The last residue of the target chain, a phenylalanine, lay in a site it shared with an alanine-rich helix face and a pair of glutamates. The target was a bacterial SCP orthologue domain-containing protein from Rothia, and the starting design was a 77-residue minibinder.

Target sequence: MSVRRRVSEADGAAAFAQVRQVFDTVLSGEKPLISAENRDDIEQSFARLPRSARATAVRYALEELATLAPGNSVEVRVPPYGVTQCIAGPRHTRGTPPSVVETNGFIWCALAAGALTWDDASASGLLTASGERSNLSRYFPLF

Starting binder: MNFAAMSDEELRAFFEKAGEEIYERTRKLEKEGALIRLREDFQELVAEIGGSIRAYIALRLAYKKYRRRLQKEKEAQ

The two are predicted to dock like this:
Amino acid sequence: MSVRRRVSEADGAAAFAQVRQVFDTVLSGEKPLISAENRDDIEQSFARLPRSARATAVRYALEELATLAPGNSVEVRVPPYGVTQCIAGPRHTRGTPPSVVETNGFIWCALAAGALTWDDASASGLLTASGERSNLSRYFPLF
Amino acid sequence: MNFAAMSDEELRAFFEKAGEEIYERTRKLEKEGALIRLREDFQELVAEIGGSIRAYIALRLAYKKYRRRLQKEKEAQ
């Protein structure tokens, strides 16, 4: 029997708490956001987390989005950690570009934590979002 | 509130009580809006836990409980 592997809530929450600790250590105050000034330092701190913690946190956030907005019309890619589909609506049809969101694990976790807004990430080229329904800003922060 | 002094059981009970209150007010909304509002209301609690990892885990467990309940209720409508 094939069982789909999912991040348990306890494992996901524990992994994401480590991510949040990284952001909180560098960001301070009531609503700190990642900026061009601090991004490289925070990214280096994120990269020092164990790969398993980073992967678990990314997948936990992908699963949360898919739960909040179930569907197959948009694909969200966060290589090398994972991919999910979300958003109700027509599936990609032959002859049209797929609806795709792509970013890296650091930016994905920052969006999920609310340390970076969707609009800023998109405007700064930190994520790419193409195709219909690919603006996912209303679902962030996830946590 | 001093979350560091609370046991895991006390943390769980605290966030389940808060979660019940959030669930009762959000369940009145349409399905997708209700789920988004449930998430937003739990996120407001994150600001209150002061960086406590144990409190954050307890909050997430309570959130998942009430998210599942809300999804199940909305699917039955």
């Amino acid at each position: 029997m094939s069982v789909r592997r999912r991040v348990s809530e306890a494992d996901g929450a524990a992994a994401f708490a480590q991510v949040r600790q990284v952001f909180d250590t560098v960001l301070s105050g009531e609503k700190p956001l990642i900026s061009a000034e601090n991004r490289d330092d925070i990214e280096q701190s994120f990269a020092r987390l164990p790969r398993s913690a980073r992967a678990t946190a990314v997948r936990y956030a992908l699963e949360e989005l898919a739960t909040l907005a179930p569907g197959n019309s948009v694909e969200v890619r966060v290589p090398p950690y994972g991919v999910t589909q979300c958003i109700a609506g027509p599936r990609h049809t032959r002859g049209t570009p797929p609806s795709v969101v792509e970013t890296n694990g650091f930016i994905w976790c920052a969006l999920a934590a609310g340390a970076l807004t969707w609009d800023d990430a998109s405007a700064s080229g930190l994520l790419t979002a193409s195709g219909e329904r690919s603006n996912l800003s209303r679902y962030f922060p996830l946590f | 509130m001093n979350f560091a002094a609370m046991s895991d059981e006390e943390l769980r009970a605290f966030f389940e009580k808060a979660g019940e209150e959030i669930y009762e007010r959000t369940r009145k909304l349409e399905k997708e809006g209700a789920l988004i509002r449930l998430r937003e209301d739990f996120q407001e609690l994150v600001a209150e836990i002061g960086g406590s990892i144990r409190a954050y885990i307890a909050l997430r467990l309570a959130y998942k409980k009430y998210r599942r309940r809300l999804q199940k209720e909305k699917e039955a409508q």

Every structure and outcome here was computed, and none was measured at the bench.

At the start, binder helix 3 laid I53, Y56 and I57 along the target helix running through A13, A17 and R20. Farther along, the binder's R60, Y63, K64 and R67 met the acidic patch formed by target E9 and E64. From binder helix 2, R39 and Q43 reached the backbone of the target's C-terminal tail.

## Round 1: I57V

Put simply, I57V made the binder stick more tightly in the prediction. The isoleucine on helix 3 had rested on target A13 and A14, and valine kept both while adding A10. Alanines make a shallow surface, which probably suited the shorter hydrophobic side chain. Although binder Q43 stopped packing against target P141, this became the working design.

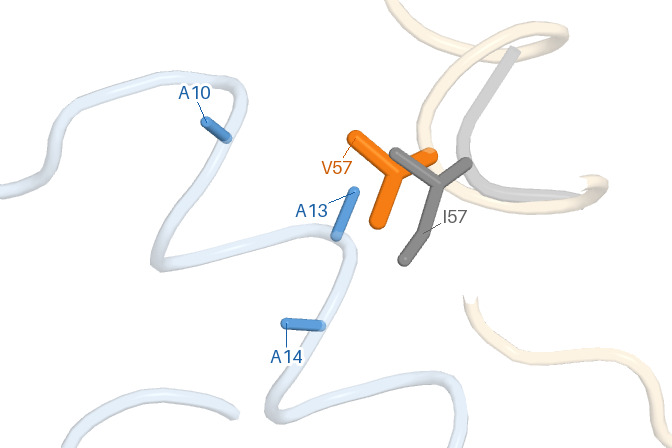
Binder edit I57V, with the old side chain in gray, the new one in orange, and target A10, A13 and A14 in blue. These views use one predicted model apiece and draw its polar contacts as dashes; the discussion ignores those that don't recur across predictions.

## Round 2: Q43E+V46A

Introduced into the working design, Q43E+V46A produced a large loss in predicted binding and was dropped. On helix 2, Q43 had hydrogen-bonded to the backbone of target P141 and F143, while V46 only grazed target R20. The variant could not be placed reliably. A negative charge near the target's terminal carboxylate may have been unwelcome, but neither edit was tested alone.

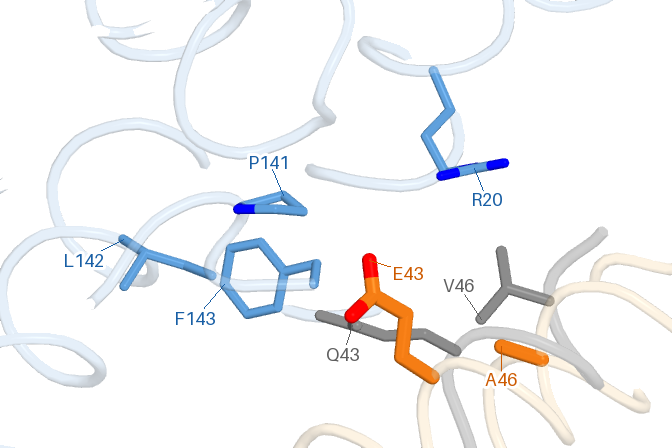
Binder edits Q43E+V46A beside target R20, P141, L142 and F143.

## Round 3: V57Q

Against the working design, V57Q likely lost on predicted binding. Valine had covered target A10, A13 and A14, whereas glutamine gave no dependable bound arrangement. Those methyl groups offer an amide no hydrogen-bond partner, so burying it there was presumably costly. Valine stayed.

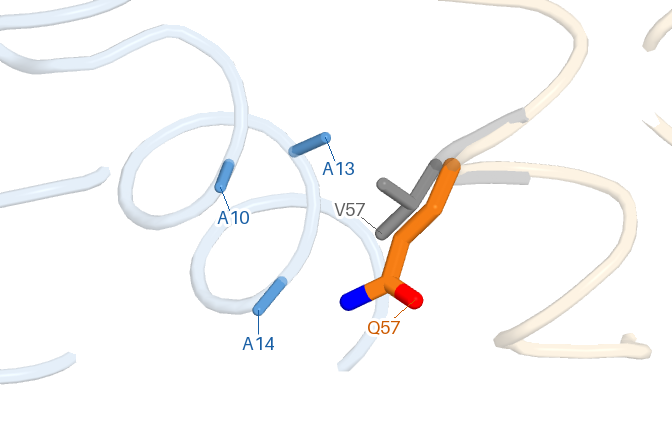
Binder edit V57Q with target A10, A13 and A14.

## Round 4: R39V+L61Y

Carrying R39V+L61Y, the modelled complex appeared far less stable than the working design. Binder R39 had leaned on target Y139 and hydrogen-bonded to its backbone, and binder L61 had just brushed target E9 and A10. A valine side chain cannot make that bond, and tyrosine may have crowded helix 3, but the variant's placement was too uncertain to tell. Neither edit was kept.

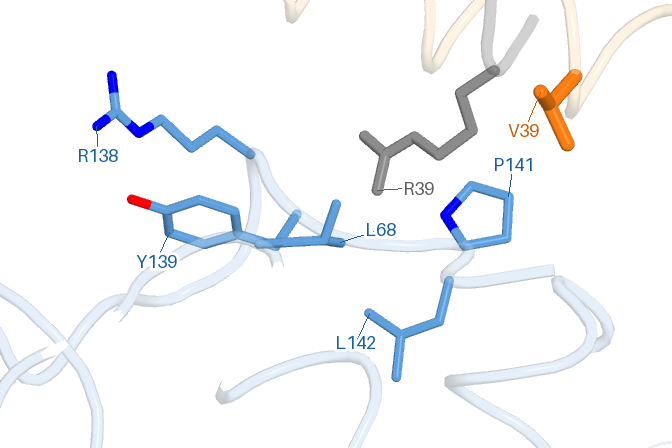
R39V laid onto the earlier design's pose, with target L68, R138, Y139, P141 and L142.

## Round 5: R39I+V57F

R39I+V57F was predicted to make the binder hold much less tightly, and the pair was discarded. No convincing complex emerged. Isoleucine again removed the group that bonded to the target Y139 backbone, while phenylalanine put a large ring where valine had fitted against target A10, A13 and A14. Either could have been responsible.

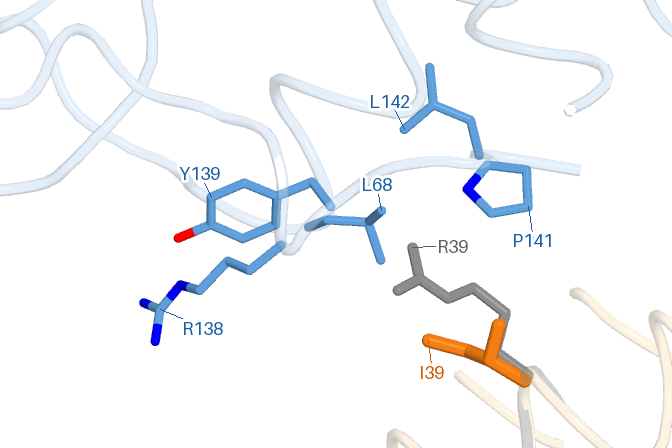
R39I overlaid on the earlier design's pose, near target L68, R138, Y139, P141 and L142.

## Round 6: I53L

In the working design, I53L produced a steep fall in computed binding. Binder I53 had sat against target A14 and A17, and with leucine the binder found no well-defined position. The two side chains are equal in size and similarly hydrophobic, so shape was the likelier cause: branching at the beta carbon may fit this flat surface better. Isoleucine was retained.

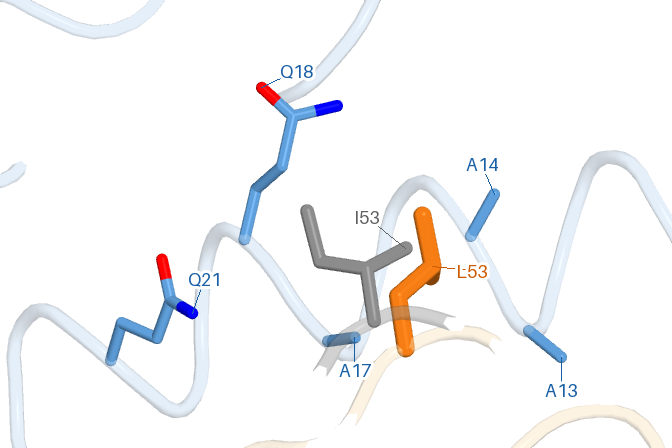
Binder edit I53L among target A13, A14, A17, Q18 and Q21.

## Round 7: Q43L+K64H

Set against the working design, Q43L+K64H likely won on predicted binding, and by a wide margin. Binder L43 gave up glutamine's backbone hydrogen bonds and lay against target P141 and F143, both good nonpolar partners. Binder H64 lost lysine's salt bridges to target E9 and E64, but still touched E9 and now packed against and hydrogen-bonded to target Y60.

Elsewhere, binder R67 and R68 formed salt bridges with target E9, though R67 also came near the like charge of target R5. Binder I53, Y56 and V57 lost contact with target A17, A13 and A14, respectively. The gain could not be assigned to either edit, and both were carried forward.

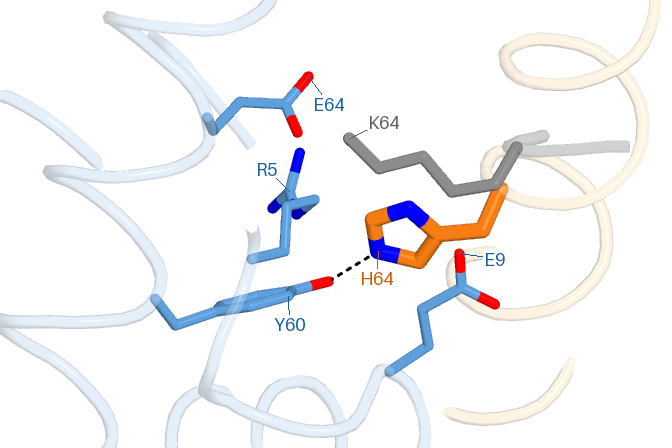
Binder edit K64H with target R5, E9, Y60 and E64.

## Round 8: Y56H+R60Y

With Y56H+R60Y, the predicted complex looked much less stable than the working design, and its geometry was unresolved. Binder Y56 had covered target F16, A17 and R20, and binder R60 had stretched across target A13 and F143. A smaller, more polar ring at 56 and a rigid one at 60 could each have disturbed the middle of the interface. Both were set aside.

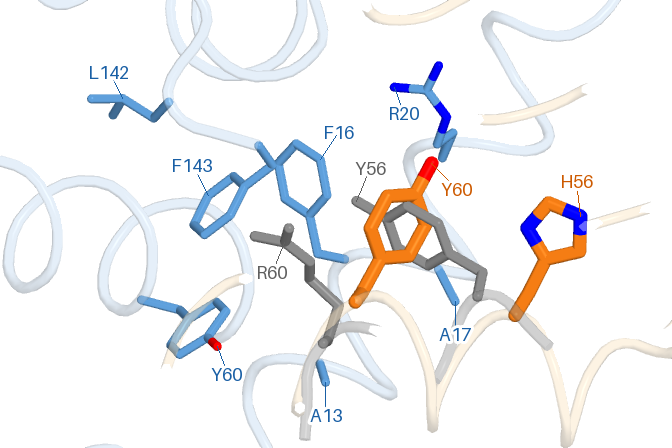
Binder edits Y56H+R60Y with target A13, F16, A17, R20, Y60, L142 and F143.

## Round 9: Y56F

In short, Y56F tightened the binder's predicted grip. The ring kept target F16, A17 and R20 and now also reached F143. Shedding the hydroxyl probably let it settle more comfortably among the target's phenylalanines.

Around it, binder V46 met target F143, binder I53 regained target A17, and the backbone of binder G50 hydrogen-bonded to target R20. Some packing was lost, by binder R39 against target Y139 and L142 and by binder L43 against target P141. Y56F joined the working design.

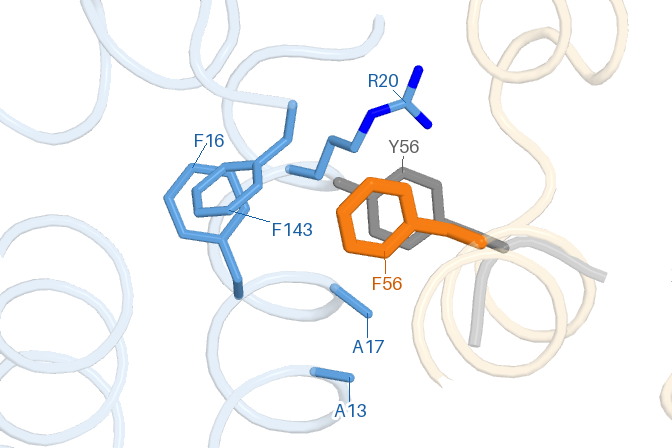
Binder edit Y56F beside target A13, F16, A17, R20 and F143.

## Round 10: I53N

Placed in the working design, I53N caused a large drop in expected binding and was rejected. Isoleucine had been in contact with target A17 and Q21, and the asparagine variant had no trustworthy docking position. A polar amide was probably a poor replacement for hydrocarbon over that alanine.

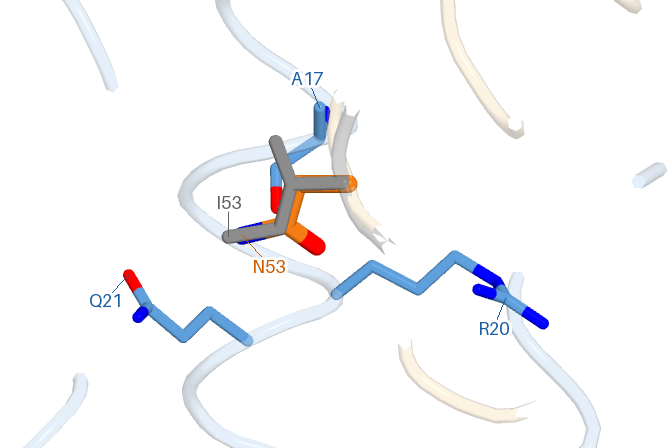
I53N laid onto the earlier design's pose, with target A17, R20 and Q21.

## Round 11: R60M

Compared with the working design, R60M likely lost heavily on predicted binding. Binder R60 had packed against target A13, Y60 and F143, hydrogen-bonded to that tyrosine and formed a salt bridge with target E64. Methionine mimics arginine's stalk but lacks its charged tip, and losing those polar links with nothing in return may explain why the binder's position became uncertain. Arginine stayed.

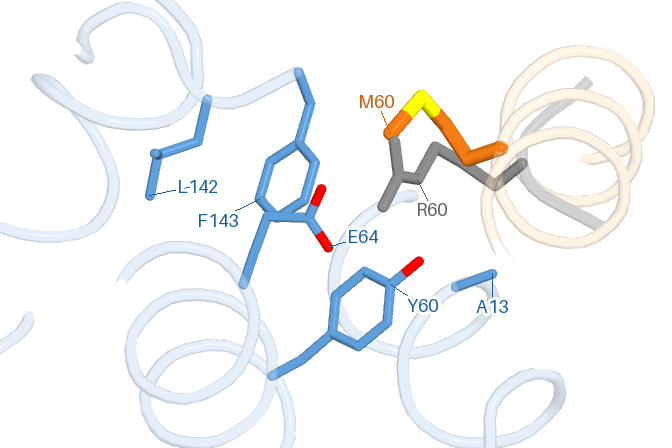
R60M superposed on the earlier design's pose, with target A13, Y60, E64, L142 and F143.

## Round 12: R39L

Bearing R39L, the computed complex seemed far less stable than the working design, with no clear binding mode. Binder R39 had by now been touching target L68 and hydrogen-bonding to the backbone of target Y139 and P141. Backbone carbonyls want donors, which leucine lacks, as did the valine and isoleucine tried earlier. This lone edit suggested that the arginine itself mattered, and it was not adopted.

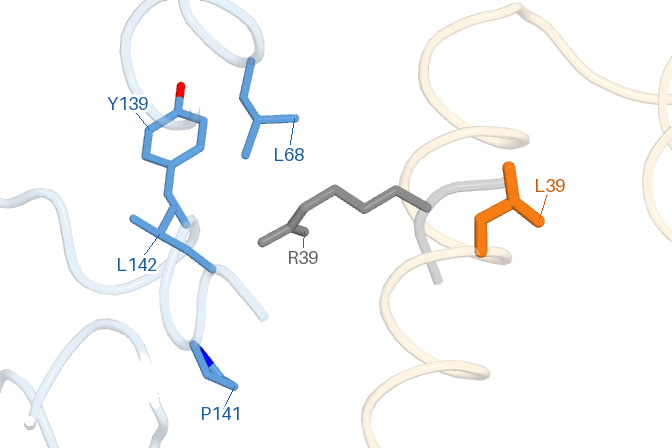
R39L laid onto the earlier design's pose, with target L68, Y139, P141 and L142.

## Round 13: G50A+R60A

G50A+R60A left the binder sticking far less tightly in the model, without a settled orientation. Alanine at 60 removed most of the side chain that had engaged target A13, Y60, E64 and F143. At 50, a methyl group may have strained the binder loop whose backbone bonded to target R20, though that effect was never isolated. Neither edit went forward.

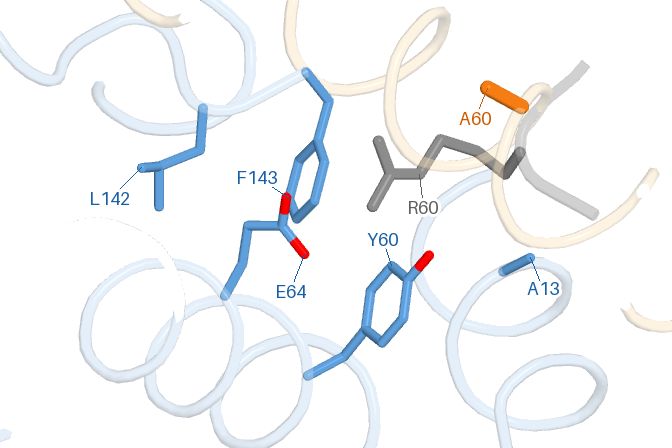
R60A overlaid on the earlier design's pose, with target A13, Y60, E64, L142 and F143.

## Round 14: F56D+R68V

Added to the working design, F56D+R68V brought a severe loss in predicted binding and was discarded. Aspartate put a charge where the ring had met target F16, A17, R20 and F143, and valine could not maintain the salt bridge to target E9. Both were plausible causes, and there was no reliable structure to separate them.

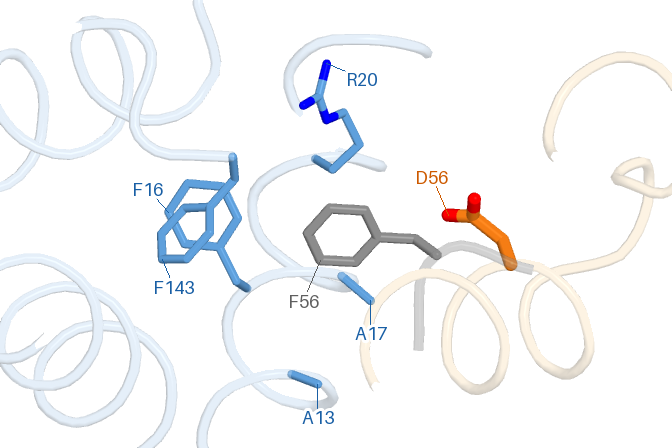
Binder edit F56D with target A13, F16, A17, R20 and F143.

## Round 15: R60H

Against the working design, R60H likely fell far behind on computed binding. Histidine preserved the packing against target A13, Y60 and F143, and even the hydrogen bond to that tyrosine, but lost the salt bridge to target E64. The binder also shifted, and its G50 let go of target R20. Arginine's reach and charge apparently supplied something that packing did not, so it remained.

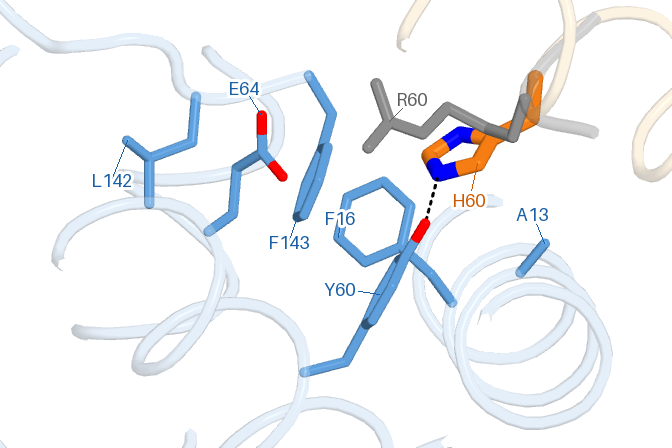
Binder edit R60H among target A13, F16, Y60, E64, L142 and F143.

## Round 16: Y63K

With Y63K, the modelled complex appeared much less stable than the working design. Binder Y63 had hydrogen-bonded to target E64. Lysine could in principle pair with that glutamate, yet no credible arrangement resulted, so the contacts did not fully explain the loss. Perhaps the rigid ring held its donor in place better. Tyrosine was kept.

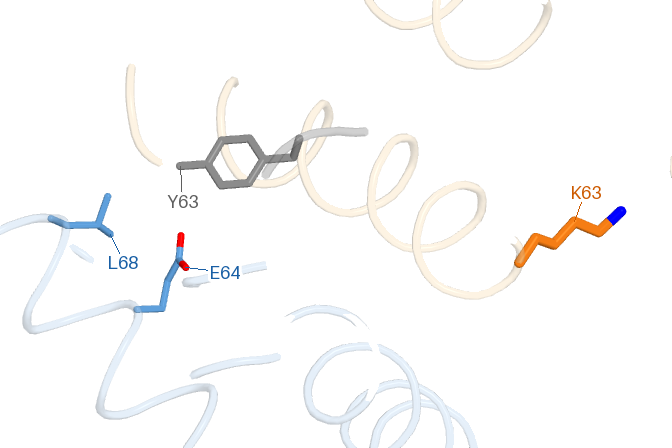
Y63K laid onto the earlier design's pose, with target E64 and L68.

## Round 17: I53V

Put simply, I53V was predicted to leave the binder sticking about as before. Valine touched target A17 and Q21 just as isoleucine had. Taken with the leucine and asparagine results, this pointed to a preference for a beta-branched hydrophobic residue. The working design kept I53.

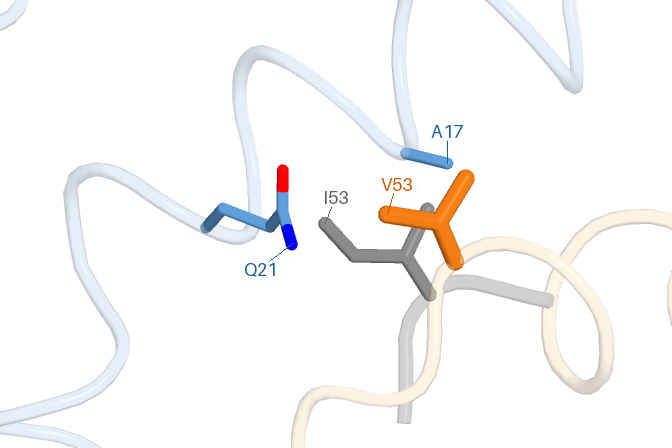
Binder edit I53V beside target A17 and Q21.

## Round 18: V46S+R60M

Introduced into the working design, V46S+R60M produced essentially no net change in predicted binding. Binder M60 kept target A13 and F143 but lost the links to target Y60 and E64. Binder S46 traded valine's contact with target F143 for side-chain and backbone hydrogen bonds to target R20. Binder L43 and Y63 also gained packing against target P141 and E64, respectively.

Since R60M alone had fared far worse in the same background, V46S evidently compensated, perhaps by supplying a polar anchor elsewhere. The working design was left unchanged.

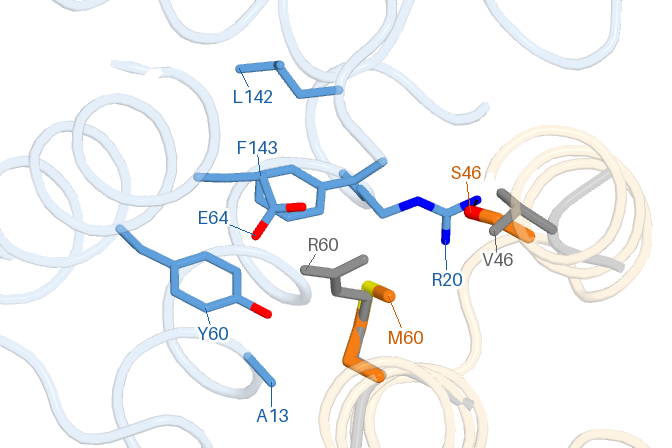
Binder edits V46S+R60M with target A13, R20, Y60, E64, L142 and F143.

## The final design

The best design overall came from round 9 and carried Q43L+Y56F+I57V+K64H. It was predicted to bind far better than the start, with a confidently modelled interface.

Final binder: MNFAAMSDEELRAFFEKAGEEIYERTRKLEKEGALIRLREDFLELVAEIGGSIRAFVALRLAYHKYRRRLQKEKEAQ

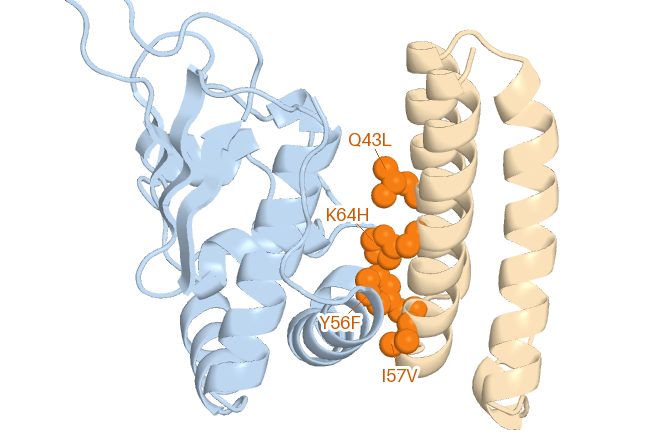
The whole final complex, with the target in pale blue, the binder in pale orange and the side chains that differ from the start as orange spheres.

## What this target wanted

The predictions favored a closely fitted hydrophobic core: phenylalanine at binder position 56 against target F16 and F143, flanked by isoleucine or valine at 53 and valine at 57 over the target's alanines. Binder L43 against target F143 and binder H64 against target Y60 were favored as a pair.

Around that core, they favored specific polar anchors on the binder: R39 to the backbone of the target's tail, R60 and Y63 to target E64, with R68 reaching target E9 and the G50 backbone meeting target R20. Replacing binder R60 was tolerated only when methionine came with serine at 46.

The predictions argued against polar side chains in the core, leucine at binder position 53, aliphatic residues at 39 and lysine at 63. Even a conservative swap could be costly if it changed the branching over the flat helix face or removed a polar anchor without supplying another.